Fitting an antibody to the helices of an anti-sigma factor antagonist

The site on this anti-sigma factor antagonist, from unclassified Acidobacteriota, poses a mixed chemical problem. Its helices and neighboring loops expose greasy side chains among charged and polar ones, so an antibody must cover the former without stranding the latter. All structures and binding effects described here are computed, and none has been measured.

The target sequence, possibly one domain of the protein: MAQPRLELEKLAGSDGDRLILGLKGPLSVETVPNFIQTVRPERAAHLILEMSGVSFLDSAGVGALVQLFVHRRNKGQTFALAGLTHQGSAIIQVAGLRKLFPTYASSEEALASGNH

The starting antibody's variable domains: VH: QVQLVQSGAEVKKPGSSVKVSCKASGGNFRKSVFGWVRQAPGQGLEWVGSVLPVVDLANYARKFQGRVTITADKSSNIAYMELTSLRFEDTAVYYCARDSRDDEDDLSYLLELRFDVWGQGTTVTVSS VL: QSALTQPPSASGSPGQSVTISCTGTYNDVRYMDFVSWYQQHAGKVPKLMIFEASKRPSGVPDRFSGSKSGNTASLTVSGLQAEDEADYYCSSGGQLFLTLVFGGGTKLTVL

In silico complex, binder last:
Amino acid sequence: MAQPRLELEKLAGSDGDRLILGLKGPLSVETVPNFIQTVRPERAAHLILEMSGVSFLDSAGVGALVQLFVHRRNKGQTFALAGLTHQGSAIIQVAGLRKLFPTYASSEEALASGNH
Amino acid sequence: QVQLVQSGAEVKKPGSSVKVSCKASGGNFRKSVFGWVRQAPGQGLEWVGSVLPVVDLANYARKFQGRVTITADKSSNIAYMELTSLRFEDTAVYYCARDSRDDEDDLSYLLELRFDVWGQGTTVTVSS
Amino acid sequence: QSALTQPPSASGSPGQSVTISCTGTYNDVRYMDFVSWYQQHAGKVPKLMIFEASKRPSGVPDRFSGSKSGNTASLTVSGLQAEDEADYYCSSGGQLFLTLVFGGGTKLTVL
Repeated sequence: MAQPRLELEKLAGSDGDRLILGLKGPLSVETVPNFIQTVRPERAAHLILEMSGVSFLDSAGVGALVQLFVHRRNKGQTFALAGLTHQGSAIIQVAGLRKLFPTYASSEEALASGNH
Repeated sequence: QVQLVQSGAEVKKPGSSVKVSCKASGGNFRKSVFGWVRQAPGQGLEWVGSVLPVVDLANYARKFQGRVTITADKSSNIAYMELTSLRFEDTAVYYCARDSRDDEDDLSYLLELRFDVWGQGTTVTVSS
Repeated sequence: QSALTQPPSASGSPGQSVTISCTGTYNDVRYMDFVSWYQQHAGKVPKLMIFEASKRPSGVPDRFSGSKSGNTASLTVSGLQAEDEADYYCSSGGQLFLTLVFGGGTKLTVL
């Protein structure tokens, strides 16, 4: 019996000020508690979630992203998404979240934008 | 003490609009979720929509999409629901309700809406 | 979009237990972990009785209990009392963030 799981991996391009986390697996009701517990304590000034490995995103996952955005904004820290799948991009659009945090086609583009 | 106090009853004609207010006191207005729930005479509870003031994000039940706007004024701690193009079947008691959790350590914080505080209700009557 | 189905009525005699069901249509039945239950007496505002399927807010007596199995959540009222006569609604989240659906409600009669 396999349990859904979400794997998080620090990706190349991370440094002392910026953290790029690659997500692999669903971001949904079962995985959100562990996701929040892992990511919310992160202190990097700039966080980029690389989402190309997230093929399933539901309302619980969207709620987690909003919670992280609010938490980081309250601490003066940035939050961005990169590499959303078609499903992920559609959910972000329908939920009206494109206005809350930047989204980039790739983490490389996100890093190039933040190097200024 | 967390409280919600709603504006008074309204009598409206078909085709008009109504805007109901909900003054919140206590708790953290910005981080709470405010919902609007209606109940037509002799009917069950029906969710209309919700707003999260901290990010000004609102969502609505499909049947009200295009006719309802739910907003929050963070400077006055008032939530609003405006319903347009009123019909006779919009006659109901309209409740505002609050998910008053604001503890960032509560992992269930955004996974469900649990309305633990309710306003007294506002009767909206649509008649000729 | 999910729908929540409740029986329209339930009844019991004082001292008995009554169980009210709330059946969803979720593909992932773990969404039933986030069902809430509300009590509404005639002419009164609703009151939250259960959240997260089985947890009670402060001040709710422990004779009100919640459970779930698969796509069905249940509210059990034990030691039934006359004041338990009310309408009972389940609720769960919708498909989008900040959305919610109510069940149709169950009128509980104490005989």

Residues are numbered sequentially along each chain, not by an antibody convention. Each mutant is compared with the baseline, the best design so far.

1. Problem: Heavy-chain Ser108, in CDR-H3, has no steady hold on the target. What does S108F do? Solution: The mutant is expected to be a stronger binder and becomes the baseline. Phe108 makes no lasting contact either, but heavy-chain Leu107 now packs against target Pro33, so the ring may act indirectly by shaping the loop.

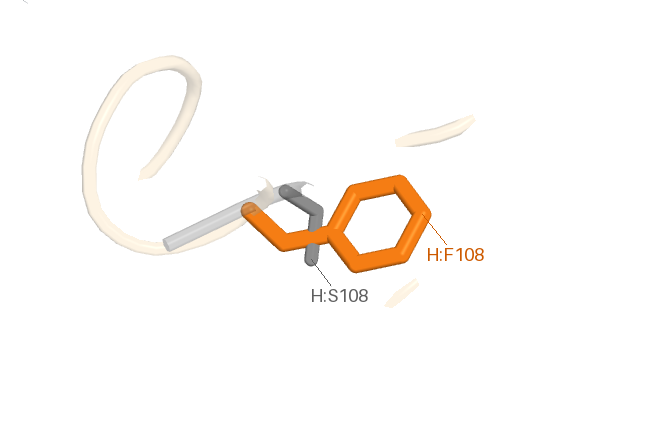
Heavy-chain S108F has no target residue near enough to draw; close-ups show old side chains in gray, new ones in orange and target residues in blue. Here and below, any dashes link polar atoms that lie close in one sampled model; a bond that most other predictions lack is treated as absent in the text.

2. Problem: Heavy-chain Asp105 forms a salt bridge with target Arg40. How does D105T fare? Solution: Predicted binding is about the same, and the baseline stays. Thr105 trades the bridge for a backbone hydrogen bond with target Gln67. Heavy-chain Phe108 gains packing while Leu107 and Leu110 lose some, so the changes may cancel.

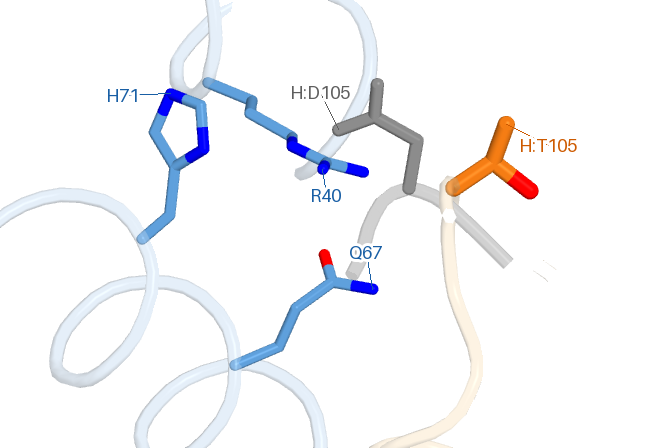
Heavy-chain D105T with target Arg40, Gln67 and His71.

3. Problem: Heavy-chain Val54, in CDR-H2, rests against target Val70 and makes a backbone hydrogen bond with Arg73. What follows from V54P? Solution: A far weaker binder is expected, and no reliable pose emerges. Proline's ring restricts the backbone and may disturb the fit against this helix.

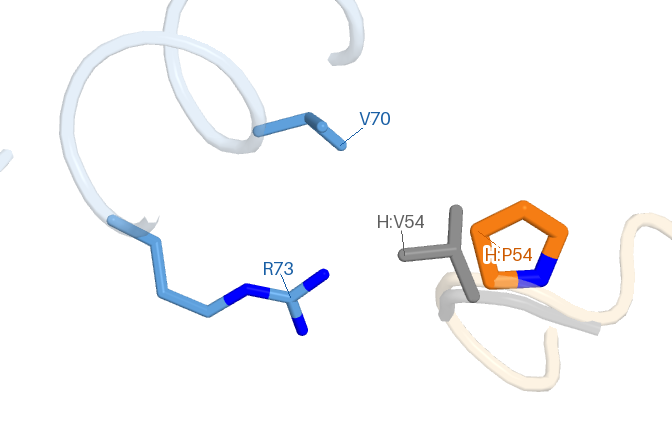
Heavy-chain V54P with target Val70 and Arg73.

4. Problem: Light-chain Asp28, in CDR-L1, only grazes target Val29. What happens with D28V? Solution: This mutant is expected to bind more strongly, and the edit carries forward. Val28 has no steady target contact, but light-chain Arg30 shifts its packing from target Glu30 to Phe56, while heavy-chain Leu110 leaves target Gly63. Removing the charge may let CDR-L1 settle differently.

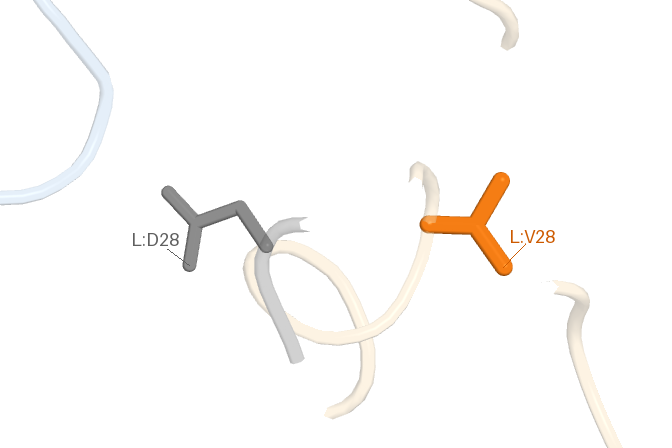
Light-chain D28V, with the old binder laid onto the new pose and no target residue within drawing range.

5. Problem: Heavy-chain Asp56 has a backbone hydrogen bond with target Lys99, and heavy-chain Leu107 lies against target Ile36 and Gln67. Light-chain Tyr31 covers target Val29 and Asp58, hydrogen bonding to the latter. What about heavy-chain D56P and L107F with light-chain Y31Q? Solution: The trio is expected to bind far more weakly. The pose shifts, Pro56 and Phe107 merely brush the target, and Gln31 holds nothing steadily. No single edit can be blamed.

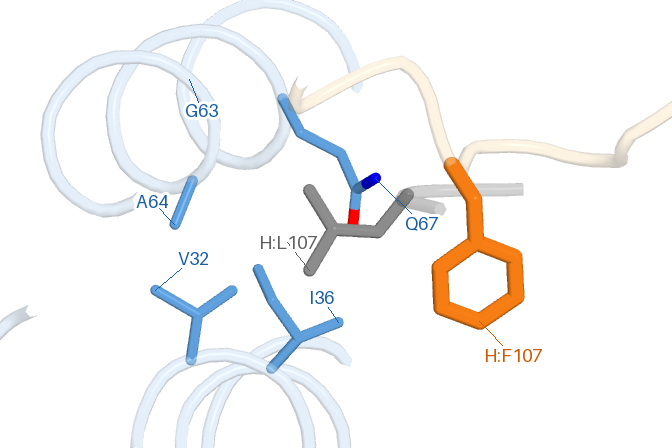
Heavy-chain L107F with target Val32, Ile36 and Gln67.

6. Problem: Heavy-chain Val54 still meets target Val70 and Arg73. What does V54P do now that the baseline includes light-chain Val28? Solution: Again a weaker binder is expected, though less drastically. Pro54 keeps the Arg73 hydrogen bond but loses Val70, and its neighbors' contacts rearrange. Both proline mutants suggest that valine better suits this spot.

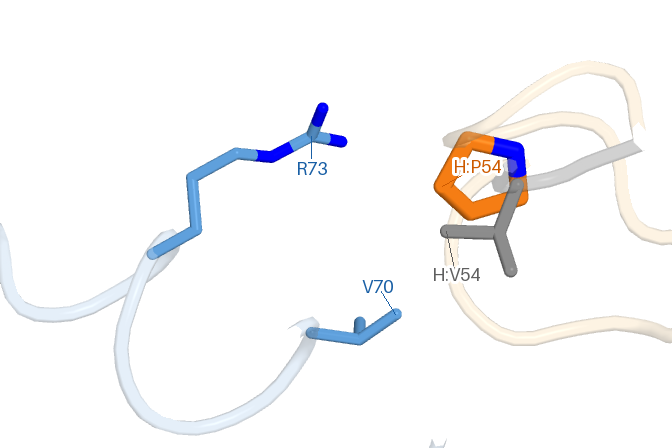
Heavy-chain V54P with target Val70 and Arg73.

7. Problem: Heavy-chain Val55 nestles against target Val66, Phe69 and Leu100, heavy-chain Asp56 bonds through the backbone with target Lys99, and heavy-chain Phe108 has no steady partner. How do V55R, D56K and F108Y fare together? Solution: Expected binding is far weaker, with no dependable pose. Positive charges on a greasy patch and beside Lys99 are plausible causes, but the edits are not separated.

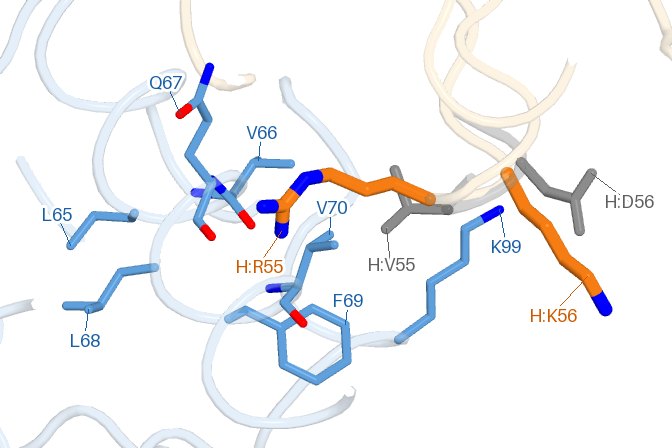
Heavy-chain V55R and D56K, laid onto the earlier pose, with target Val66, Phe69 and Lys99.

8. Problem: Light-chain Arg30 forms a salt bridge with target Glu30 and leans on Phe56. What does reversing its charge with R30D do? Solution: The mutant is expected to be a far weaker binder and cannot be placed with confidence. Aspartate is short and would probably face repulsion from target Glu30 and Asp58.

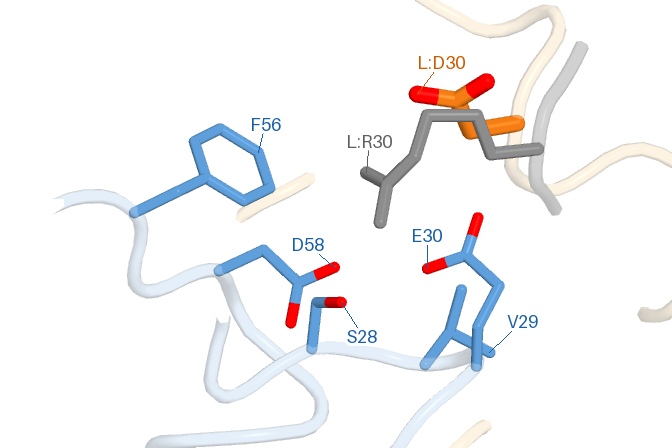
Light-chain R30D, laid onto the earlier pose, with target Glu30, Phe56 and Asp58.

9. Problem: How does the hydrophobic edit R30I compare at the same light-chain position, beside target Glu30 and Phe56? Solution: It too is expected to bind far more weakly. Ile30 keeps no steady contact, so repulsion cannot be the whole story. Arginine probably supplies both reach and a complementary charge.

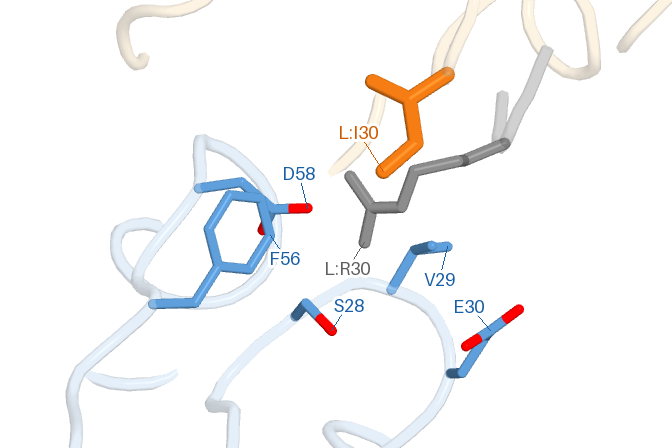
Light-chain R30I with target Glu30, Phe56 and Asp58.

10. Problem: Heavy-chain Val55 touches target Val66, Phe69 and Leu100, heavy-chain Leu107 touches Ile36 and Gln67, and light-chain Arg30 touches Glu30 and Phe56. What comes of heavy-chain V55I and L107K with light-chain R30L? Solution: Far weaker binding is expected, without a trustworthy pose. Losing Arg30 could suffice, judging by the previous two mutants, so this says little about the heavy-chain edits.

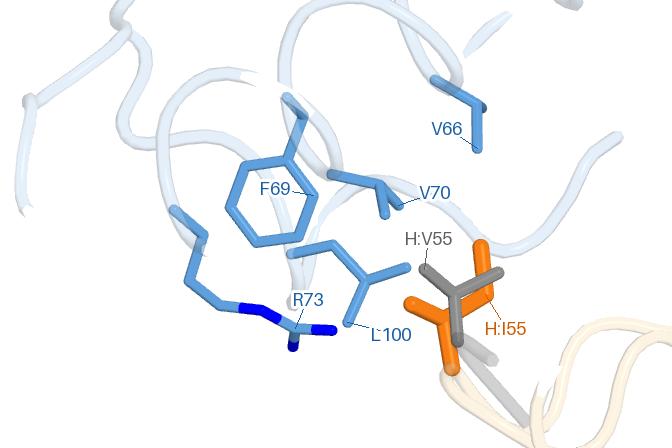
Heavy-chain V55I with target Val66, Phe69 and Leu100.

11. Problem: Heavy-chain Phe108 lacks a steady target contact. What does the smaller side chain of F108V do? Solution: The prediction is a weaker binder. Val108 just skims target Gln67. The contacts do not explain the loss, though the loop's shape may be involved.

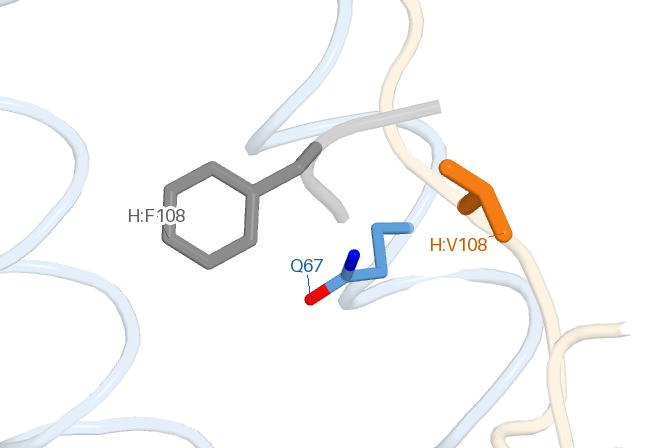
Heavy-chain F108V with target Gln67, the old binder laid onto the new pose.

12. Problem: Heavy-chain Leu107 packs against target Ile36 and Gln67. What follows from trimming it with L107A? Solution: Expected binding is essentially unchanged, so leucine stays. Ala107 still reaches Ile36, and heavy-chain Glu104 gains a salt bridge with target Arg40, while CDR-H2 loses some contacts and gains another. Leucine's bulk seems dispensable here.

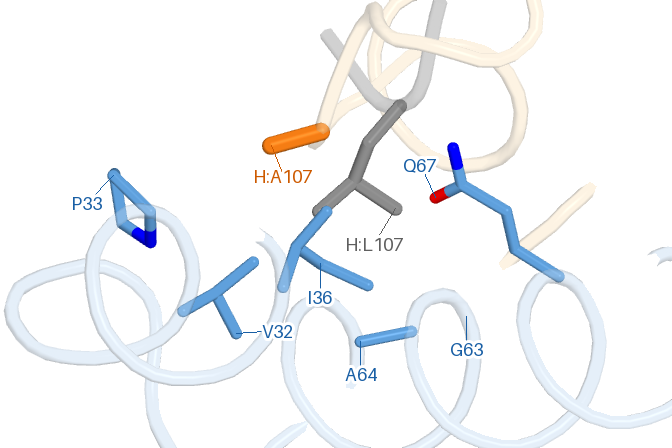
Heavy-chain L107A with target Pro33, Ile36 and Gln67.

13. Problem: Heavy-chain Val54 sits against target Val70 and bonds with Arg73. How does V54W fare? Solution: It is expected to be a far weaker binder, and no convincing pose is found. Tryptophan is probably too large for a space that valine fits.

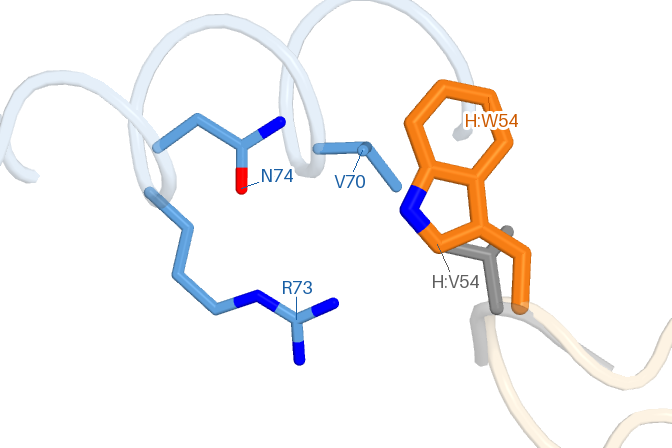
Heavy-chain V54W with target Val70, Arg73 and Asn74.

14. Problem: Heavy-chain Asp56 makes a backbone hydrogen bond with target Lys99. What does D56T change? Solution: Binding is predicted to be far weaker. The hydrogen bond survives, so the contacts offer no explanation. Aspartate may attract the lysine at a distance or support the loop's shape.

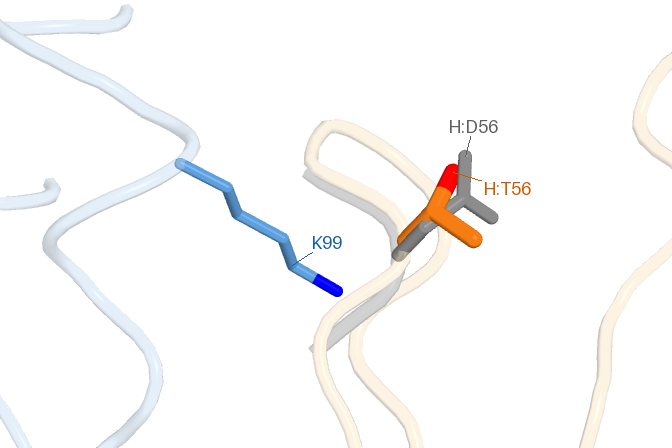
Heavy-chain D56T with target Lys99.

15. Problem: Heavy-chain Phe108 still has no steady partner on the target. What about F108L? Solution: A far weaker binder is expected. Leu108 finds no lasting contact either, leaving the drop unexplained. Together with the valine mutant, it suggests that hydrophobicity alone is not enough here.

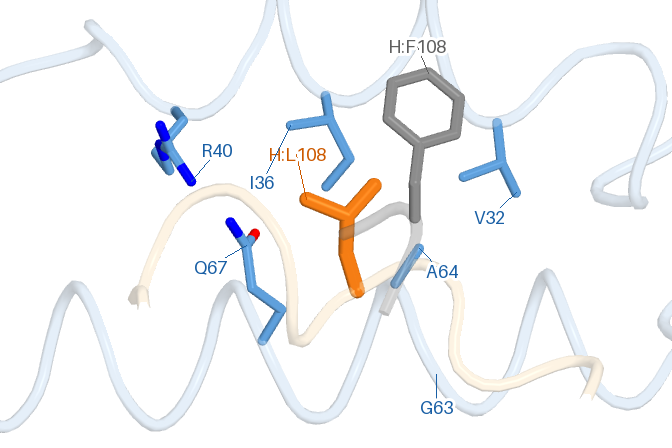
Heavy-chain F108L with target Val32, Ile36 and Gln67, the old binder laid onto the new pose.

16. Problem: Heavy-chain Arg30, in CDR-H1, lies near the like-charged target Arg73. Heavy-chain Phe108 holds nothing steadily, and heavy-chain Leu111 touches target Ala60. What do R30E, F108M and L111Y do together? Solution: The mutant is expected to be a stronger binder, and all three edits enter the baseline. Heavy-chain Glu30 makes no steady contact but removes the like-charge pairing. Met108 packs against target Val32, Ile36 and Gln67, with a backbone hydrogen bond to Gln67, while Tyr111 spans target Val29, Ser59 and Ala60. Heavy-chain Glu104 also gains packing on target Val70 and hydrogen bonds to His71. Less repulsion and broader packing may both help, but no edit can be credited alone.

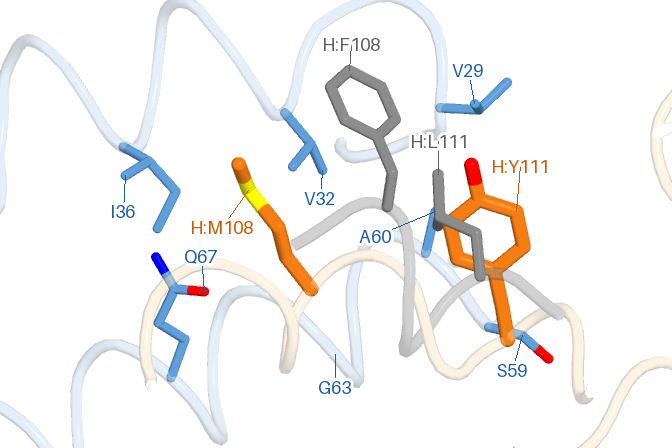
Heavy-chain F108M and L111Y with target Val29, Ile36, Ala60 and Gln67, the old binder laid onto the new pose.

17. Problem: Heavy-chain Asp56 now only brushes target Lys99, heavy-chain Tyr111 covers target Val29, Ser59 and Ala60, and light-chain Arg30 rests on target Phe56. How do heavy-chain D56Q and Y111E fare with light-chain R30V? Solution: Expected binding is far weaker, with no credible pose. Two edits hit positions already seen to be sensitive, and Y111E swaps a packing ring for a charge near target Asp58. Any of them could contribute.

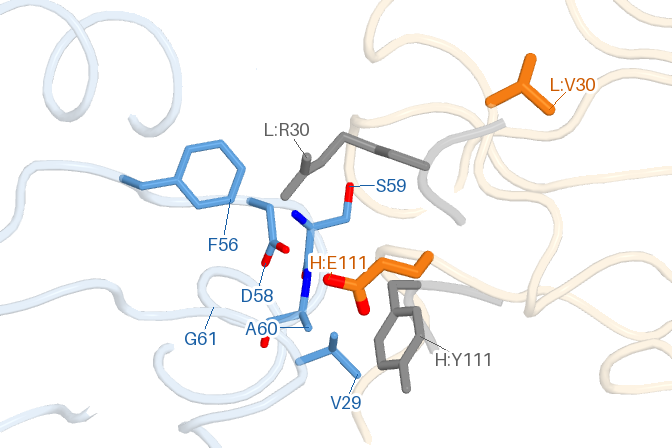
Heavy-chain Y111E and light-chain R30V, laid onto the earlier pose, with target Val29, Phe56, Asp58 and Ala60.

The best design is mutant 16, which differs from the start by heavy-chain R30E, S108M and L111Y and light-chain D28V. It is expected to be a far stronger binder than the starting antibody, and its interface is modelled with confidence.

Its sequence: VH: QVQLVQSGAEVKKPGSSVKVSCKASGGNFEKSVFGWVRQAPGQGLEWVGSVLPVVDLANYARKFQGRVTITADKSSNIAYMELTSLRFEDTAVYYCARDSRDDEDDLMYLYELRFDVWGQGTTVTVSS VL: QSALTQPPSASGSPGQSVTISCTGTYNVVRYMDFVSWYQQHAGKVPKLMIFEASKRPSGVPDRFSGSKSGNTASLTVSGLQAEDEADYYCSSGGQLFLTLVFGGGTKLTVL

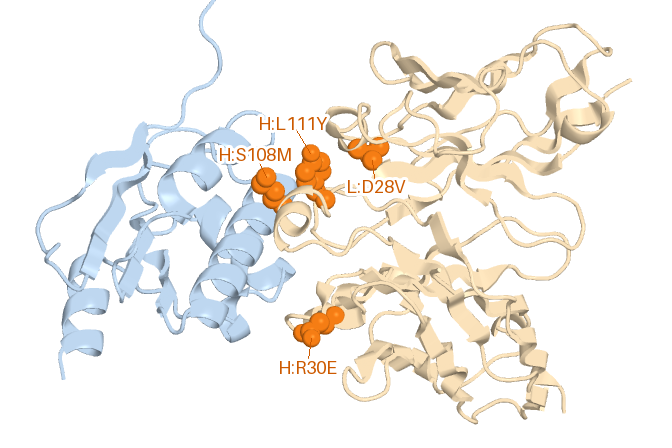
The final complex, with the target in pale blue, the binder in pale orange and side chains that differ from the start as orange spheres.

For this target, the predictions favor close hydrophobic packing bordered by suitable charges. In CDR-H2, heavy-chain Val54, Val55 and Leu57 cover the target patch around Val66, Phe69, Val70 and Leu100. Position 54 prefers compact valine, and position 56 prefers aspartate to threonine. In CDR-H3, acidic Glu104 and Asp105 meet target His71 and Arg40, although position 105 tolerates threonine and 107 tolerates alanine. Flexible Met108 and aromatic Tyr111 broaden the packing and are favored as a set with heavy-chain Glu30.

On the light chain, the predictions favor valine over aspartate at 28 and a long, positive arginine at 30, beside target Phe56. Light-chain Tyr31, Phe34, Leu96 and Phe97 supply aromatic and greasy surfaces against target Asp58, Val29, Val94 and the helix around Gly63, though none is tested alone. The predictions argue against replacing light-chain Arg30, against proline or tryptophan at heavy-chain 54, and against valine or leucine at heavy-chain 108.